Mutational analysis of a minibinder against an Ig-like domain-containing protein

The target was an Ig-like domain-containing protein from Epibacterium ulvae, or possibly one domain of it.

Target sequence: MKKLFLATVLVISSVAAAQSETYRCKFHDPGRYNTIPKEVLVKVAPNNAGAEVVDPILLSERQAPKAARFVDNNSKLLRVRWRVDGATFRGGAKSDMDFSMVYRKARNRASITLTIANFDNTDSGTGHCVLE

Starting minibinder: MKEEIKKMSISEIVELVMKALAKIKDEENKETLKDVEEVAKEQNPELAEKFKKVVSLVESSADNGGYYKEEIQKAWLEFVLELMKTQ

Co-folded model of the target and the binder:
Amino acid sequence: MKKLFLATVLVISSVAAAQSETYRCKFHDPGRYNTIPKEVLVKVAPNNAGAEVVDPILLSERQAPKAARFVDNNSKLLRVRWRVDGATFRGGAKSDMDFSMVYRKARNRASITLTIANFDNTDSGTGHCVLE
Amino acid sequence: MKEEIKKMSISEIVELVMKALAKIKDEENKETLKDVEEVAKEQNPELAEKFKKVVSLVESSADNGGYYKEEIQKAWLEFVLELMKTQ
Repeated sequence: MKKLFLATVLVISSVAAAQSETYRCKFHDPGRYNTIPKEVLVKVAPNNAGAEVVDPILLSERQAPKAARFVDNNSKLLRVRWRVDGATFRGGAKSDMDFSMVYRKARNRASITLTIANFDNTDSGTGHCVLE
Repeated sequence: MKEEIKKMSISEIVELVMKALAKIKDEENKETLKDVEEVAKEQNPELAEKFKKVVSLVESSADNGGYYKEEIQKAWLEFVLELMKTQ
């Protein structure tokens, strides 16, 4: 009787572990060029099947959440890459922004880098994430 | 259009909402936002409250020339976070 209930609870826990994870990541520094977002949301599907990213730059460009171009989520880290297409810069120039983020879970430390396609510029920042 | 909204992905819902908010004073868009709110309420009352906050701020901004931009971004991210947790 009690052993059957425990087995049922374990099965339910296994199904719950297969659910998507949502990370809320905050970055402390806008970067050298003021291009690092203050906050990003990352929803990761089970088994690295995909991820969706939301950041304030997407909102200001009136773009929907972006499917990550790369995701690797394991017990040690979450790595995700996404692109903001045709972002507007000062002077009206448009360029793609390629973001890469690594969240190191044990230390609760996130790092983010930005490469801007047409300018050979990079920017970076650090922060932390919360699993929601 | 409630049945259609229930089948939408996160990206589709966000895109629908952004389109409706861009012309929030049009009656058709107000009806769309009402349908989104009702579907959200059926799924998660907290999602519906966060959605209502976004709509309220955007309506106020449209009346006042966009004075609430930072608050709108914050409310929007909170709504999308709750949507991600609900889906």

All structures and mutational effects described here were predicted computationally at the binding interface, and none was measured.

In the first candidate, M18Y, the predicted interaction with the target was weakened. In the starting design, M18 lay on the binder's second helix and packed against target loop residues R62 and Q63. With tyrosine there, the complex could not be modelled with confidence. The large, rigid ring may have fitted poorly where a flexible methionine could adapt to the loop. The starting design remained the parent, the best design so far and the basis for further mutation.

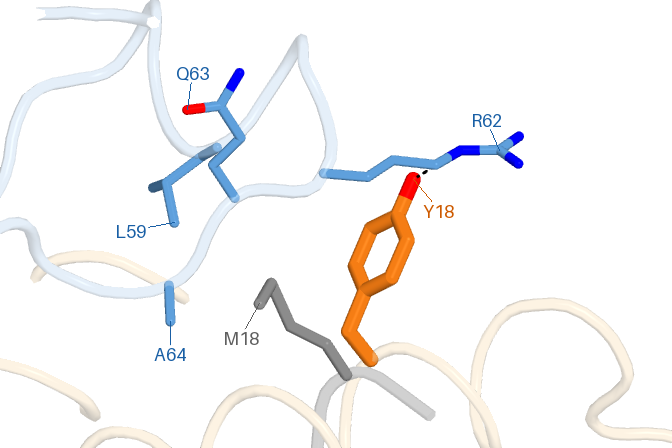
M18Y beside target L59, R62, Q63 and A64, with the old side chain in gray, the new one in orange and target residues in blue. Only one of the repeated predictions is pictured each time, with dashes for its possible hydrogen bonds; some don't hold up in repeat predictions, and the text doesn't count them.

The next candidate, M18G/E78I/L81H, was a predicted loss and yielded no reliable binding geometry. Glycine removed the side chain that had met target R62 and Q63. On the binder's fifth helix, isoleucine could not reproduce the salt bridge from E78 to target R24, and a polar histidine replaced the leucine that had rested on target L41 and E132. Any of these could have contributed, and the set was discarded.

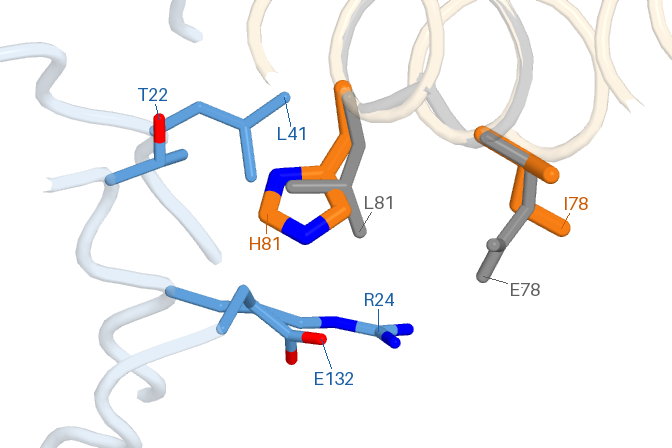
L81H and E78I, superimposed on the parent's pose, with target T22, R24, L41 and E132.

Within the binder, the W76Y mutation increased the predicted affinity for the target. W76, on the fifth helix, had packed against target L59. Tyrosine kept that contact and also reached target V54, while the neighbouring binder residue L77 gained a contact with target L41. The smaller aromatic ring probably let the helix settle more closely onto these aliphatic side chains. W76Y was carried forward in the new parent.

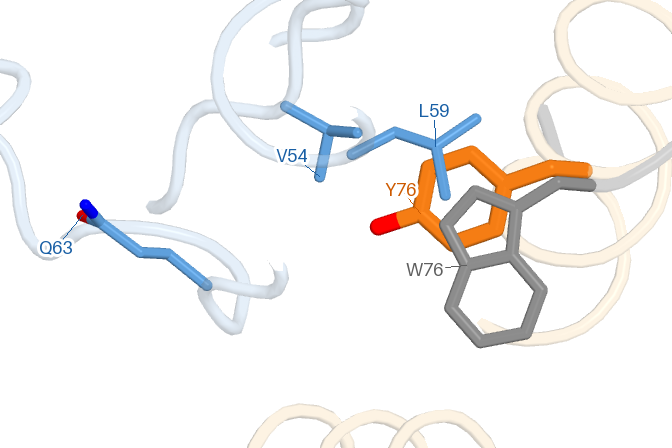
W76Y with target V54, L59 and Q63.

The I10P/Y76W/L77I combination appeared to hurt badly in the prediction, which left the binder's placement uncertain. In the parent, I10 packed on target K43, Y76 on target V54 and L59, and L77 on target E39 and L41. The candidate restored the less favorable tryptophan, put a branch next to the backbone at position 77, and introduced into the second helix a proline, which lacks a backbone amide hydrogen. The size of the loss could not be assigned to any one mutation, and the parent was retained.

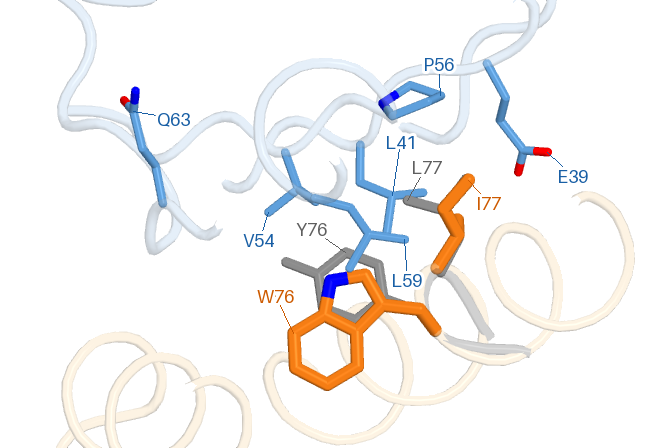
L77I and Y76W, overlaid on the parent's pose, with target E39, L41, V54, P56, L59 and Q63.

The V14A candidate was predicted to bind more weakly than the parent. Alanine still touched target P65, as valine had from the same site on the second helix, and binder L77 picked up a contact with target V54. The contacts alone therefore did not explain the decline. A methyl group may simply have buried less of the proline ring than valine did, and V14 was kept.

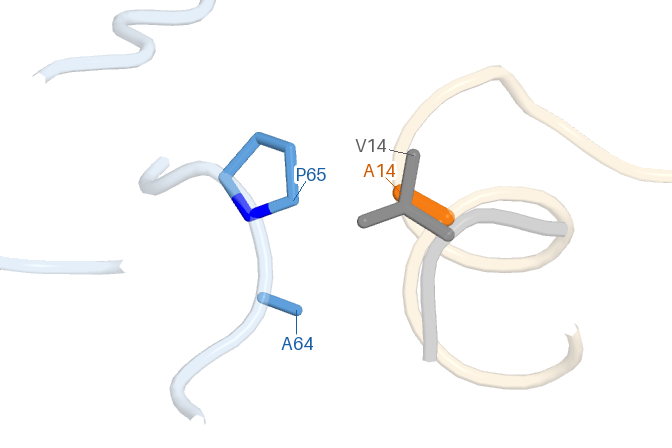
V14A with target A64 and P65.

In the S11D variant, the modelled interaction was greatly weakened. S11, near the start of the second helix, had formed a hydrogen bond with target E52, whereas the aspartate variant could not be placed reliably on the target. A carboxylate so close to the glutamate would be expected to repel it and, unlike the serine hydroxyl, would normally have no hydrogen to donate. The mutation was dropped.

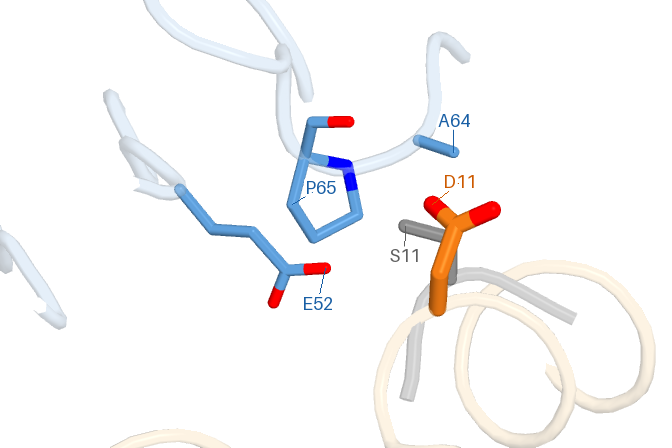
S11D with target E52, A64 and P65.

Tested alone, E78I was a predicted loss. The salt bridge between binder E78 and target R24 disappeared, and the isoleucine found no stable partner on the target. Binder Q73 gained a hydrogen bond to target S60, but this evidently did not compensate. The result suggested that the charge pair contributed to the interface, and the parent kept its glutamate.

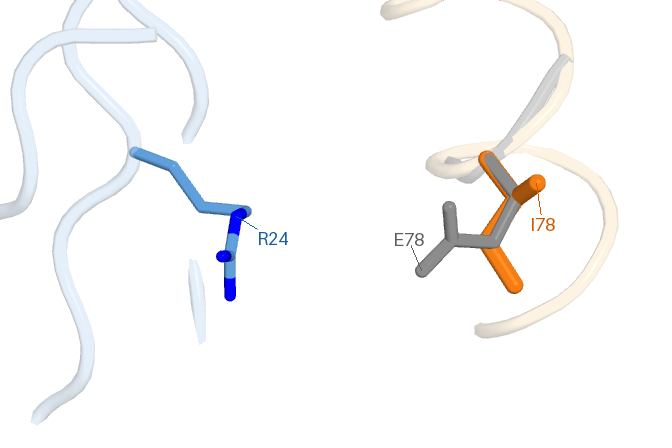
E78I with target R24.

The Q73M mutation left the predicted affinity essentially unchanged. Q73, on the fifth helix, had packed against target L59, and methionine extended this contact to P56 and S60 in the same target helix. At the same time, binder L77 lost its contact with target L41. The site thus accepted a nonpolar side chain, although the broader packing may have been offset by the loss nearby. The parent was not replaced.

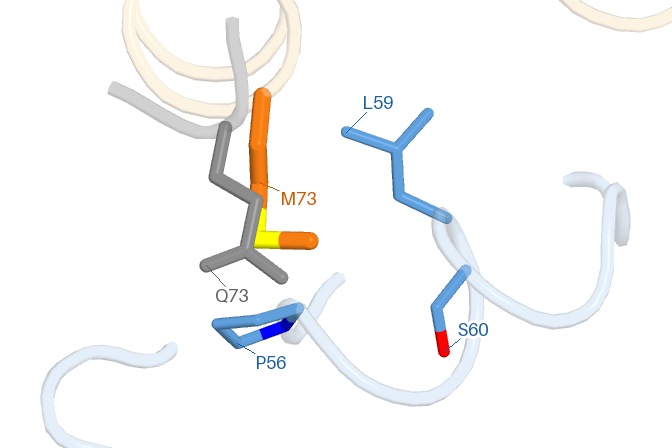
Q73M with target P56, L59 and S60.

The I10N mutation appeared highly damaging in the model. I10 had packed against target K43, and no dependable complex was obtained with asparagine. Although lysine ends in a charge, its long hydrocarbon stem offers a surface for nonpolar packing, which a short amide would cover poorly. Asparagine is also less favorable in a helix. As a single substitution, this candidate showed that position 10 was sensitive in its own right, and I10 was retained.

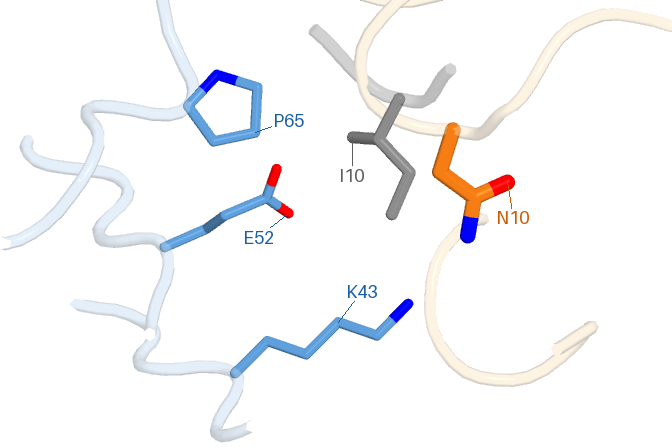
I10N with target K43, E52 and P65.

The I10L/L77V/V80Y candidate was predicted to bind far more weakly than the parent, and its orientation on the target was unresolved. Leucine altered the shape of the side chain facing target K43, and valine shortened the one reaching target E39 and L41. Tyrosine placed a large ring where binder V80 had sat against target L41 and V54. Crowding at position 80 was a plausible cause, but it could not be separated from the other mutations, and none was adopted.

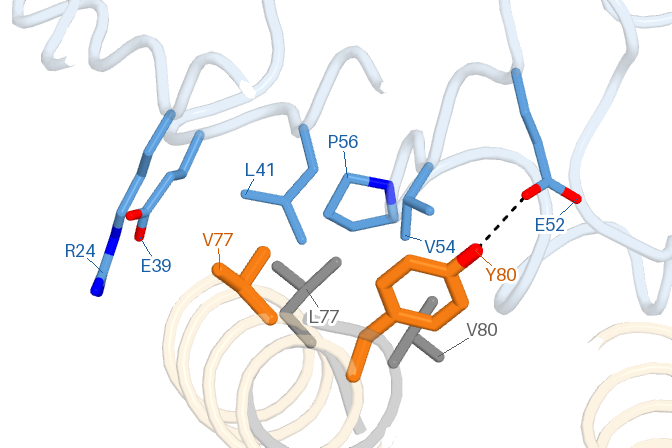
L77V and V80Y with target R24, E39, L41, E52, V54 and P56.

In the V14H/A22G/L77F variant, the computed interaction was weakened, again without a trustworthy pose. Histidine and phenylalanine introduced rings where binder V14 had met target P65 and binder L77 had met target E39 and L41. A22 had only grazed target R62, but glycine there may have destabilized the binder's second helix. Poor steric fit and a looser helix were both possible explanations, and the parent stayed as it was.

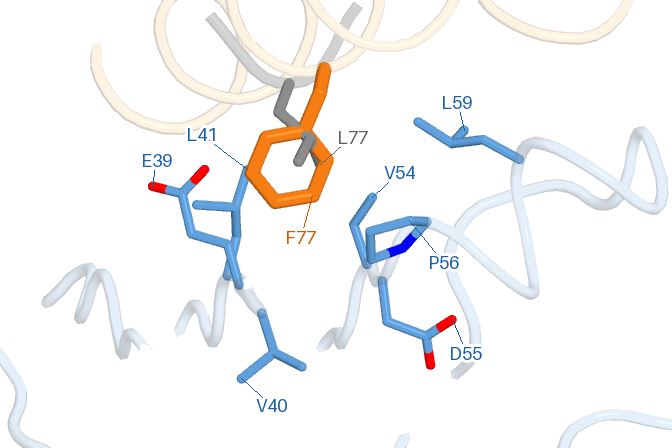
L77F with target E39, V40, L41, V54, D55, P56 and L59.

V80I was a large predicted gain. Isoleucine preserved the packing of V80 against target strand residues L41 and V54 and extended it to P65 in a target loop. Binder V14 also gained a contact with target A64. The mutation added just one methylene group and kept the branched, aliphatic character of valine, so it probably filled spare room over this hydrophobic surface without crowding it. The W76Y/V80I design became the parent.

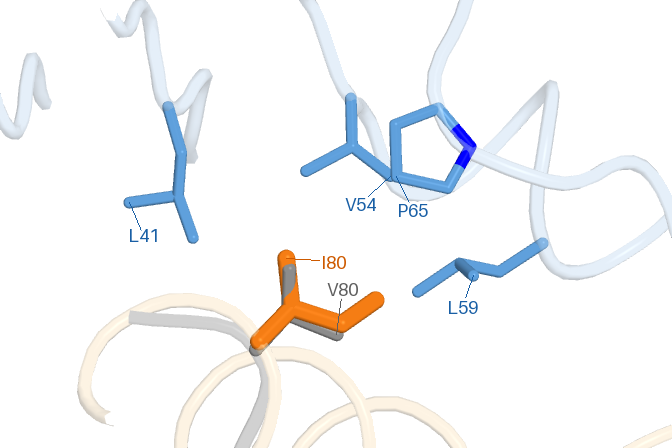
V80I with target L41, V54, L59 and P65.

The S11Q mutation did not appreciably alter the predicted affinity. In the current parent, S11 donated a hydrogen bond to the backbone of target P65. Glutamine lost that bond and only brushed target E52, A64 and P65, while binder E15 gained packing on target A64. The serine hydrogen bond thus seemed dispensable, which supported the inference that aspartate had been penalized mainly for its charge. The mutation was not carried forward.

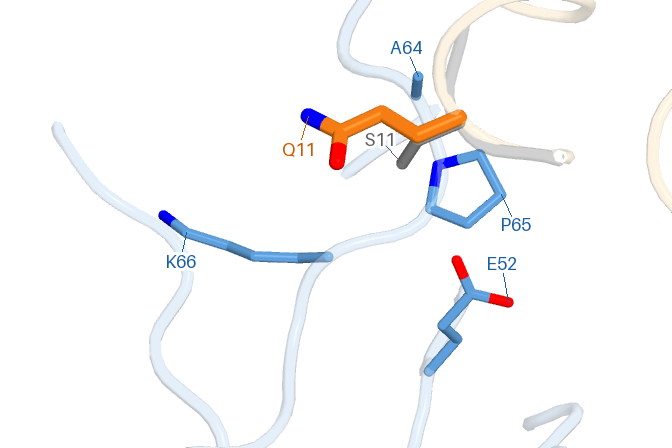
S11Q with target E52, A64, P65 and K66.

The M18Q mutation seemed to have little net effect in the prediction, although the contacts shifted considerably. M18 had packed on target R62 and Q63, whereas glutamine packed on R62 and hydrogen-bonded to the target backbone at L59 and Q63. A binder loop also engaged, with G66 forming a backbone hydrogen bond to target R62, Y67 packing on target S60, and Y68 forming a backbone hydrogen bond to S60. However, binder Q73 lost a hydrogen bond to the backbone of target P56, and binder I80 lost contact with target P65. These gains and losses presumably balanced, and the parent was unchanged.

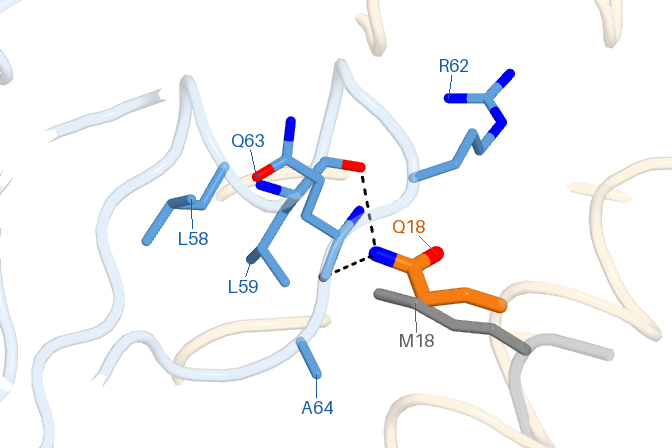
M18Q with target L58, L59, R62, Q63 and A64.

The S11A/M18H/Q73I candidate was predicted to bind more strongly than the parent. A11 gave up the serine's hydrogen bond and lay only lightly against target E52, A64 and P65. H18 retained the methionine's packing on target R62 and Q63, added L59, and hydrogen-bonded to the backbone of Q63. I73 lost the glutamine's hydrogen bond to target P56 but packed across P56, L59 and S60. Elsewhere in the binder, G66 gained a backbone hydrogen bond to target R62, I80 exchanged target P65 for L59, and V14 lost target A64.

Histidine, smaller than tyrosine, may have combined ring packing with polar bonding, while isoleucine covered the target helix. Because none of these mutations was tested alone, the improvement could be credited only to the set. All were carried into the new parent.

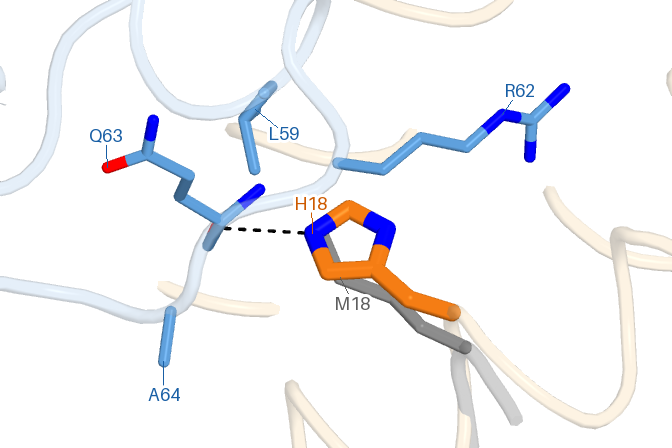
M18H with target L59, R62, Q63 and A64.

In the K25F variant, the predicted interaction was preserved. Position 25 lay in a binder loop, and neither lysine nor phenylalanine made a persistent contact with the target. The added hydrophobic surface apparently had nothing to pack against at the interface, and the mutation was not kept.

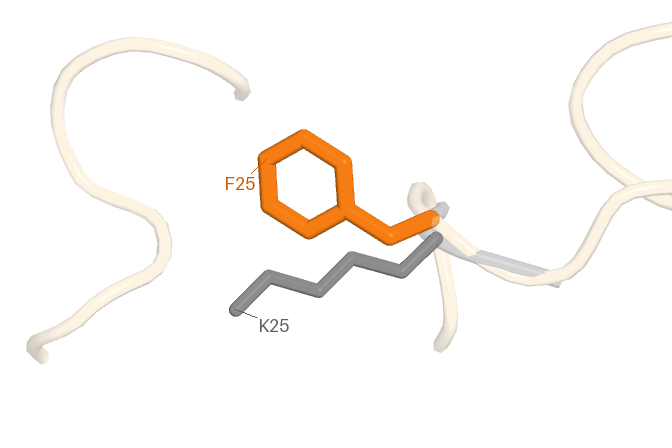
K25F, with no target residue near enough to be drawn.

The A22E/E49K/N64H candidate was neutral in the prediction. On the second helix, E22 packed against target R62, which alanine had scarcely reached, but no salt bridge was seen. In a binder loop, H64 formed a backbone hydrogen bond with the same arginine, where asparagine had made only a glancing contact. Position 49, on the fourth helix, had no steady target contact with either charge. The extra contacts around target R62 brought no evident net benefit, and the parent was retained.

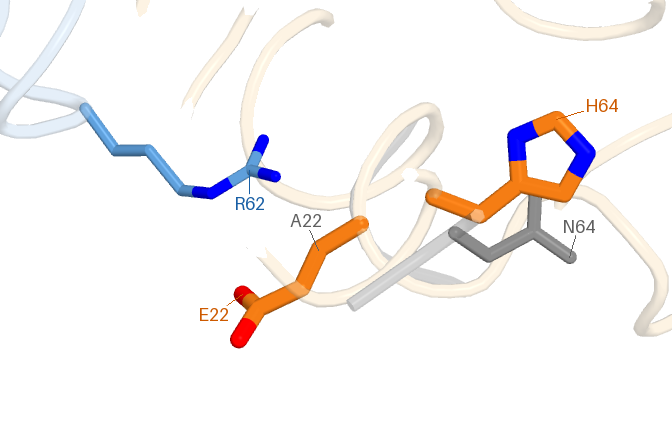
A22E and N64H with target R62.

The best design overall was S11A/M18H/Q73I/W76Y/V80I. It had a confidently modelled interface and was predicted to bind far better than the starting minibinder.

Final sequence: MKEEIKKMSIAEIVELVHKALAKIKDEENKETLKDVEEVAKEQNPELAEKFKKVVSLVESSADNGGYYKEEIIKAYLEFILELMKTQ

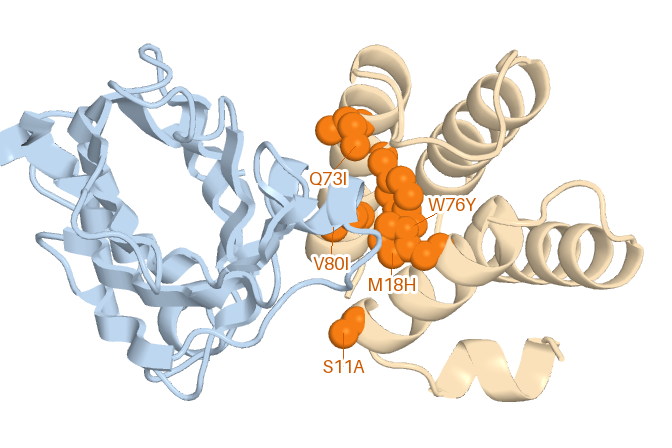
The whole final complex, with the target in pale blue, the binder in pale orange and the side chains that differ from the start as orange spheres.

Taken together, the predictions favored closely fitted nonpolar side chains along the binder's fifth helix, covering target L41, V54 and L59. Isoleucine was preferred to valine at position 80, and tyrosine to tryptophan at position 76. I73, L77, L81 and M84 completed this face, although the contribution of each was not isolated. Charge pairs flanked it, with binder E78 meeting target R24, E70 meeting K38 and K85 meeting E132; only the first was tested. On the second helix, the models favored I10 against target K43 and V14 against target P65. They accepted an uncharged serine, glutamine or alanine at position 11, and methionine, glutamine or histidine at position 18, beside target R62. Binder loop residues G66 and Y68 also engaged that arginine.

The predictions disfavored a negative charge at binder position 11, a short polar residue at 10, a smaller side chain at 14, tyrosine at 18 and removal of the acid at 78. Proline or glycine in the second helix and aromatic rings at 14, 77, 80 or 81 occurred only in combinations predicted to bind more weakly, so the evidence against each of them was indirect.